# Minibinder design review: Bacillus serine acetyltransferase

Target, serine acetyltransferase from Bacillus: MSSRLNEIMKNDFARYSTNYNMKNFVSLFIKNKGFRYTYILRKCNFYFTNNKKIMFNIYRLILKRYQVKFGLEIPYETKIGDGIYIGHIGGIVVNGKSKIGKNVNILNGVLLGYEPRGKRKGCPTIGDKVWIGSHAVIVGNVAIGNNVVIAPNSFVNFDVPNNSVVFGNPAKVISNKNATESYVNNAIQ

Starting minibinder: DEEERYDKLADALVDALESGASPEEIAKALRAIRDSGDPDITVLILDILAGQNKADAVVEIAEQL

Predicted structure:
Amino acid sequence: MSSRLNEIMKNDFARYSTNYNMKNFVSLFIKNKGFRYTYILRKCNFYFTNNKKIMFNIYRLILKRYQVKFGLEIPYETKIGDGIYIGHIGGIVVNGKSKIGKNVNILNGVLLGYEPRGKRKGCPTIGDKVWIGSHAVIVGNVAIGNNVVIAPNSFVNFDVPNNSVVFGNPAKVISNKNATESYVNNAIQ
Amino acid sequence: DEEERYDKLADALVDALESGASPEEIAKALRAIRDSGDPDITVLILDILAGQNKADAVVEIAEQL
Repeated sequence: MSSRLNEIMKNDFARYSTNYNMKNFVSLFIKNKGFRYTYILRKCNFYFTNNKKIMFNIYRLILKRYQVKFGLEIPYETKIGDGIYIGHIGGIVVNGKSKIGKNVNILNGVLLGYEPRGKRKGCPTIGDKVWIGSHAVIVGNVAIGNNVVIAPNSFVNFDVPNNSVVFGNPAKVISNKNATESYVNNAIQ
Repeated sequence: DEEERYDKLADALVDALESGASPEEIAKALRAIRDSGDPDITVLILDILAGQNKADAVVEIAEQL
């Protein structure tokens, strides 16, 4: 395993548990569906980006089966920073052209969606240290800043500044320098 | 329920790994997880173990599967 892939795996693990070792890794992998999906996703992306066709096709098939089993759609080509946390499985849909920063939490039912028309045409860019609550919808070429909480059921089709709490439909934005405190736990450096 | 069963199977595998159980005992724990309806889990766990410098153990375990 490459040193960068190994670093990513350690950083993802750290979001769930404190004592990195083989036993705790295996335990988390078996018990936590979000972490298991993330492991498969990271491997598939690694083999894709390094043109390892045989291993890529093996992991792509495995990822596809877990997508169906867990009700998750985060494509292997999605650019995802270290320390991704999937809190609950089910109903997550991420367009693969989305960009996701470090220390992001994605809960069940989240949509990171494509906007086909106008000045917001495209997919979201999510910053670092962002908590995306259950069934939140973020669509279009919008920038979500750093240290942001997107409350459950929020609809966001606009840029969100750093240090914000976002809630509702229509969504409102409140400045908060401690927005993700107690929400984004075990953040990696 | 299925979640509780998976947790028990995970605990059994981790206990086997921690206690230095034989390759046959580890393979038995892996087969139990696989047989619970997750056909990919064994190859994924073996891949994890291989990545942790356990290549010789992985070969021995795979021979028992």

All structures and binding effects described here were predicted by computation, not measured in a laboratory.

## Helix 3 and its flanking salt bridges

The binder mutant I41W+L44F+Q52M ranked far worse than the starting design. Binder L44 had been nestled among target F29, I40, Y59, I62 and Y66, with I41 against target F29 and R36, and Q52 against target M22. The larger rings may not have fit, but the mutant could not be placed reliably on the target.

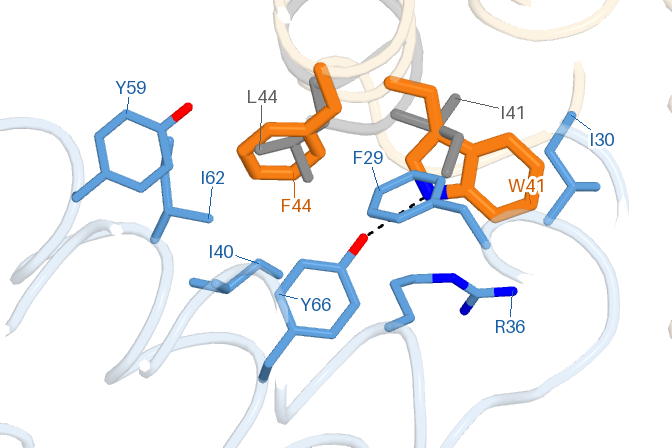
L44F and I41W near target F29, R36 and Y66, with old side chains gray, new ones orange and target residues blue. Dashes in these pictures mark polar contacts in a single prediction; the description keeps to bonds found in a majority of the models.

Predicted binding was weaker for A10I+D11Q+L44V than for the start. The shorter V44 reached target Y39 but gave up I40, I62 and Y66, while neutral Q11 lost the salt bridge to target K31. Either loss could have outweighed I10's added contact with target S27.

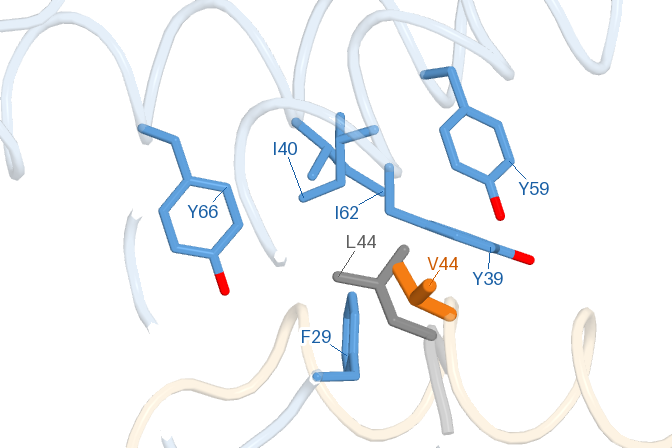
L44V among target F29, Y39, I40, Y59, I62 and Y66.

D11S+D38M was computed to be highly unfavorable relative to the start. It removed acids that had paired with target K31 (D11) and target R36 and K69 (D38). Lost charge pairing was a plausible cause, though no dependable model of the complex emerged.

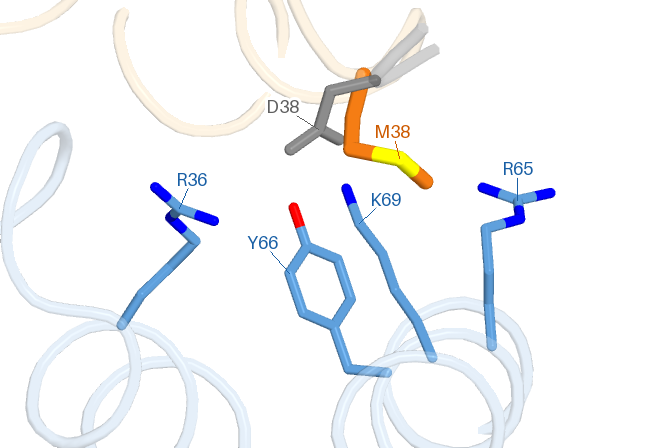
D38M beside target R36, Y66 and K69.

V43F+I48V+G51S ranked better than the start and became the incumbent. Where V43 had only grazed target I62, F43 lay against target I58, Y59 and I62, a hydrophobic patch suited to a ring. V48 added target V26 to its contacts, S51 reached target M1, and binder Q52 gained a hydrogen bond to target Y20. No swap's share was isolated.

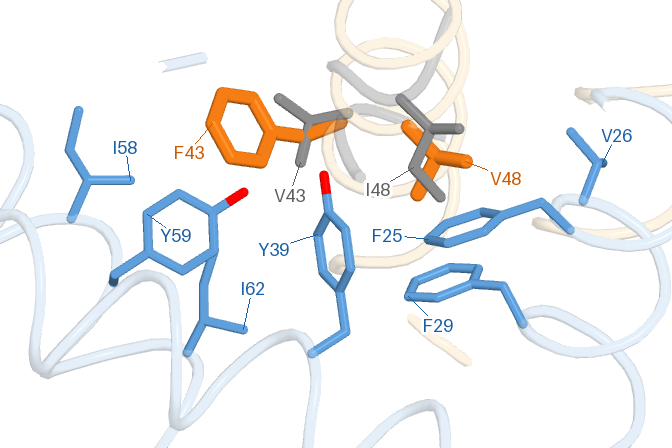
I48V and V43F with target F25, V26, F29, I58, Y59 and I62.

## Helix 1 and the start of helix 3

With D7N+V14T, predicted binding was stronger than the incumbent's, and both swaps were carried forward. N7 touched target K31 as D7 had. T14, similar in size to valine but more polar, kept target K23 and S27 and added V26. Binder D15 also formed a salt bridge with target K23, so the benefit may have been partly indirect.

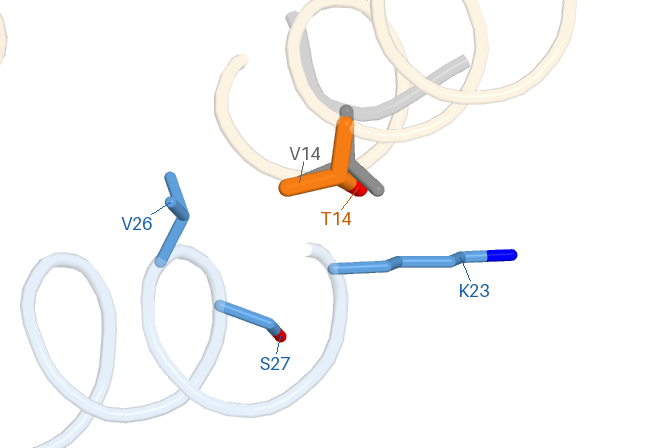
V14T beside target K23, V26 and S27.

L13F+D40Y ranked about level with the incumbent and was not kept. F13 rested on target V26 and I30, whereas leucine had scarcely reached I30. Y40 stayed against target I62 and R65 but could not form aspartate's salt bridge to R65. A gain and a loss may have cancelled.

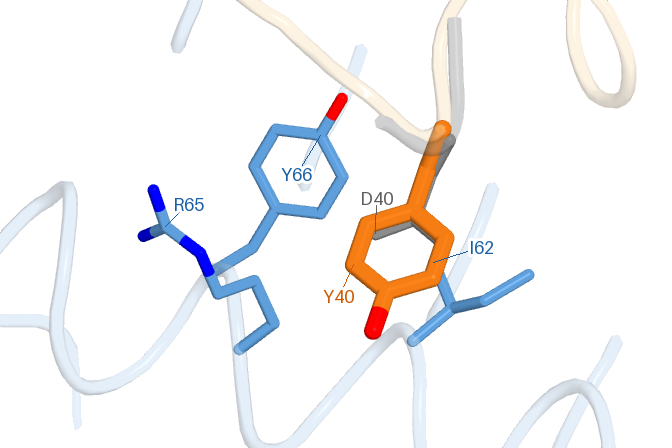
D40Y near target I62, R65 and Y66.

The D40Y+I45V mutant was expected to be a weaker binder than the incumbent. The salt bridge to target R65 disappeared again, and V45, one carbon smaller than isoleucine, held target I30 but lost F29. Thinner hydrophobic packing probably compounded the missing charge.

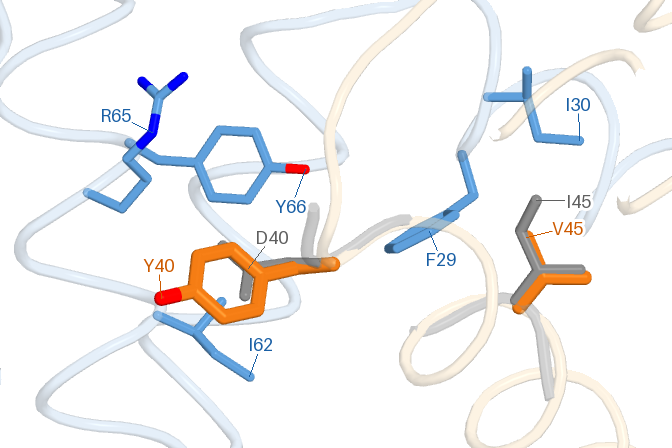
D40Y and I45V with target F29, I30, I62 and R65.

## The hydrophobic center and the K23 edge of the target

I33L+L44E ranked worse than the incumbent. Binder position 33 remained at the fringe of target I30. E44 made a salt bridge with target R36 and a hydrogen bond with target Y66, but lost leucine's contacts with target Y59 and I62. The new bonds apparently did not repay the cost of putting a charge in largely nonpolar surroundings.

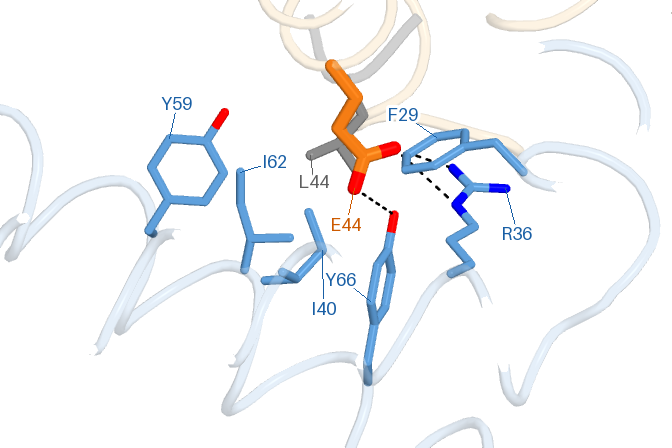
L44E among target F29, R36, Y59, I62 and Y66.

For Y6I+T14Y, predicted binding was far weaker than the incumbent's. I6 largely withdrew from target I30, and Y14 retained target K23 while losing V26 and S27. Binder N7 and D15 also lost their target partners, K31 and K23, suggesting that helix 1 sat less snugly, perhaps because tyrosine was too bulky at position 14.

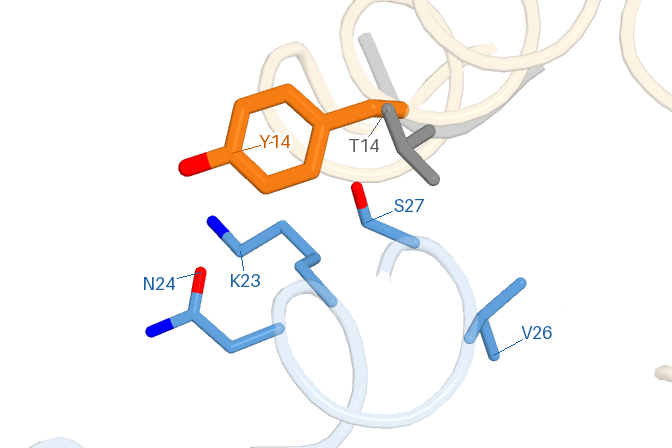
T14Y near target K23, V26 and S27.

Y6M+E18K was computed to be unfavorable against the incumbent. M6 still touched target I30, but K18 put a positive charge beside target K23, and the salt bridges from binder positions 15 and 18 both vanished. Repulsion was a likely contributor, though the tyrosine's removal could also have mattered.

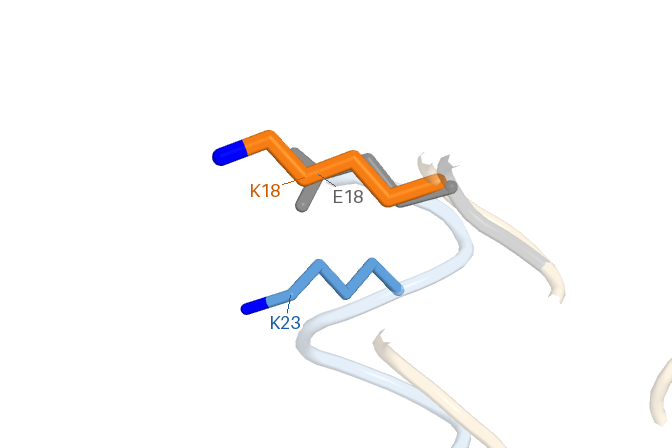
E18K next to target K23.

L44N+V48Q ranked far below the incumbent. N44 hydrogen-bonded to target Y59, and Q48 to target Y20 and Y39. In exchange, position 44 lost target I40, I62 and Y66, position 48 lost target V26 and F29, and binder D47 lost its bond to target Y39. Amides seemed poor substitutes for nonpolar packing here, even with bonding partners available.

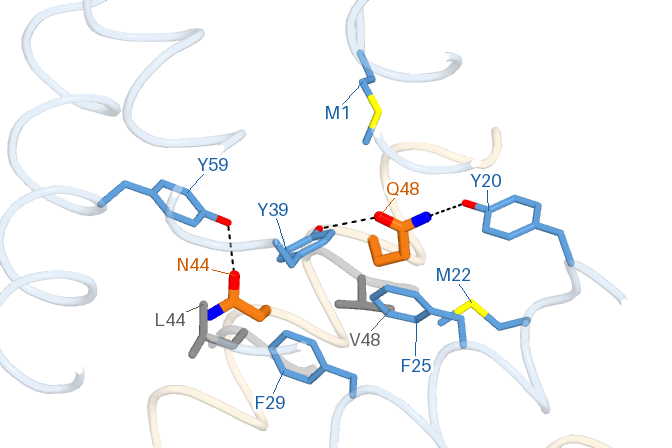
L44N and V48Q with target Y20, F25, F29, Y39 and Y59.

## The ends of helix 3 and the adjoining face of helix 1

S51D+Q52G gave weaker predicted binding than the incumbent. D51 bonded to target Y39 and K43, but binder D47 lost its own hydrogen bond to that tyrosine. Glycine gave up Q52's hold on target Y20 and F25 and most of its contact with M22, and its flexibility may also have loosened the helix.

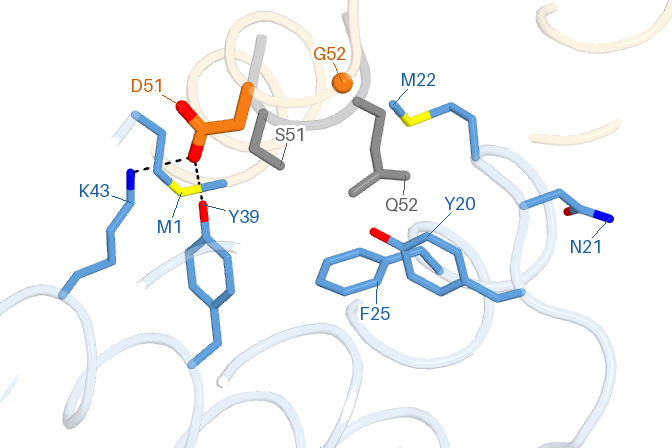
S51D and Q52G near target Y20, M22, F25, Y39 and K43.

L13F+E18D was computed to be favorable and replaced the incumbent. F13 again spread across target V26 and I30, the shorter D18 preserved the salt bridge to target K23, and binder Y6 gained a hydrogen bond to the backbone of target I30. This fit the idea that D40Y had earlier masked a benefit from F13, although E18D may have contributed.

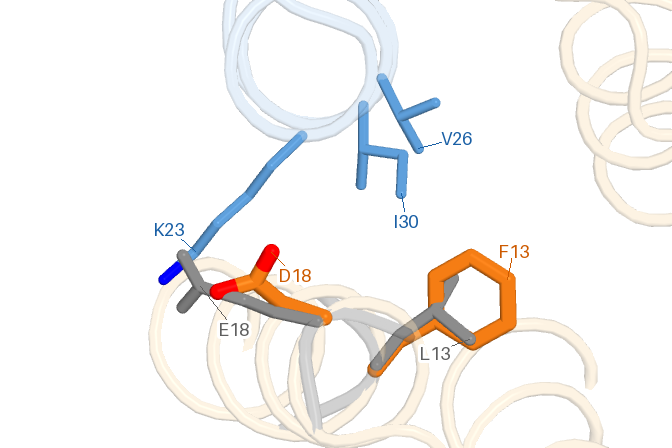
E18D and L13F with target K23, V26 and I30.

D40Y+Q52G ranked worse than this new incumbent. Y40 made a hydrogen bond to target R65 in place of the salt bridge, and G52 again lost target Y20 and F25. Binder L17 and V48 also parted from target M22 and V26, respectively, suggesting a disturbance beyond the swapped sites.

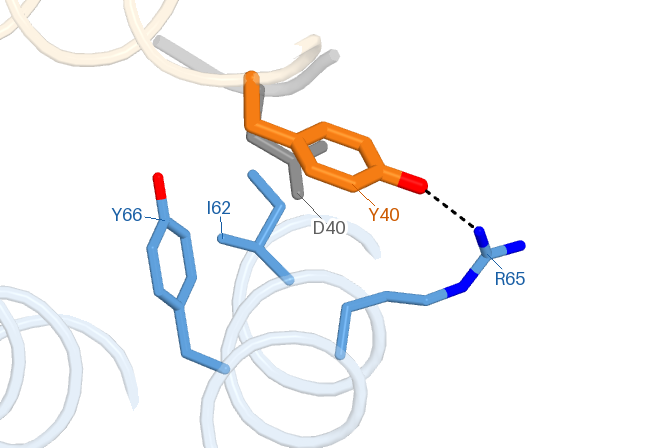
D40Y beside target I62, R65 and Y66.

D40Y+Q52G+K54L was expected to bind more weakly than the incumbent. The salt bridge to target R65 and the hydrogen bond to target Y20 were again absent, and L54 only brushed target M22, where lysine had rested. The more hydrophobic side chain thus supplied no replacement packing.

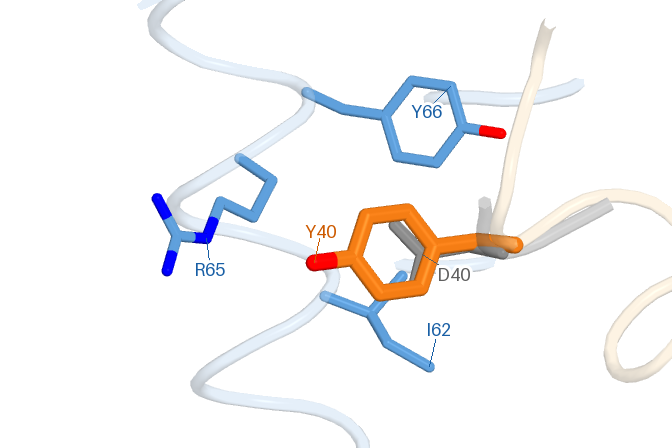
D40Y in this mutant, with target I62, R65 and Y66.

## The whole interface

The best design carried D7N+L13F+V14T+E18D+V43F+I48V+G51S. It ranked far better than the start, and its interface was predicted with confidence.

Final sequence: DEEERYNKLADAFTDALDSGASPEEIAKALRAIRDSGDPDITFLILDVLASQNKADAVVEIAEQL

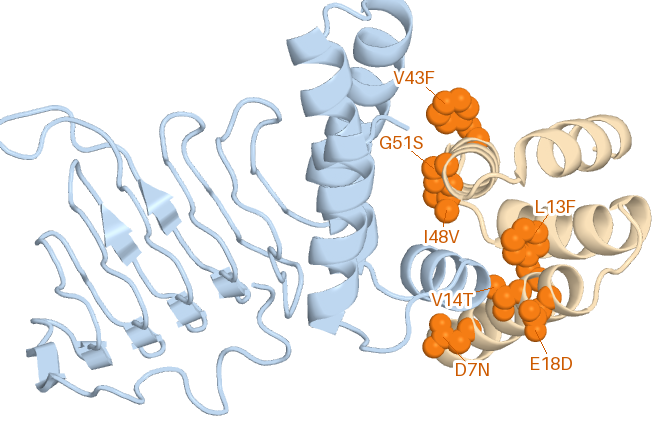
The final complex, with the target pale blue, the binder pale orange and side chains that differ from the start as orange spheres.

Because swaps always came in groups, preferences at single positions remained inferences. The predictions favored a nonpolar center on binder helix 3: leucine at 44 among target F29, I40, Y59, I62 and Y66, supported by phenylalanine at 43, isoleucine at 45 and valine at 48. On helix 1, they favored aromatics at 6 and 13 against target I30, and a compact residue at 14.

Around that center, the preferred designs matched target bases with binder acids: D11 to K31, D15 and D18 to K23, D38 to K69, D40 to R65 and D47 to K43. They also kept binder Q52 for target Y20, M22 and F25. The predictions argued against resizing binder L44, putting polar groups at 44 or 48, adding bulk at 14, placing glycine at 52, and neutralizing or reversing the salt-bridging acids.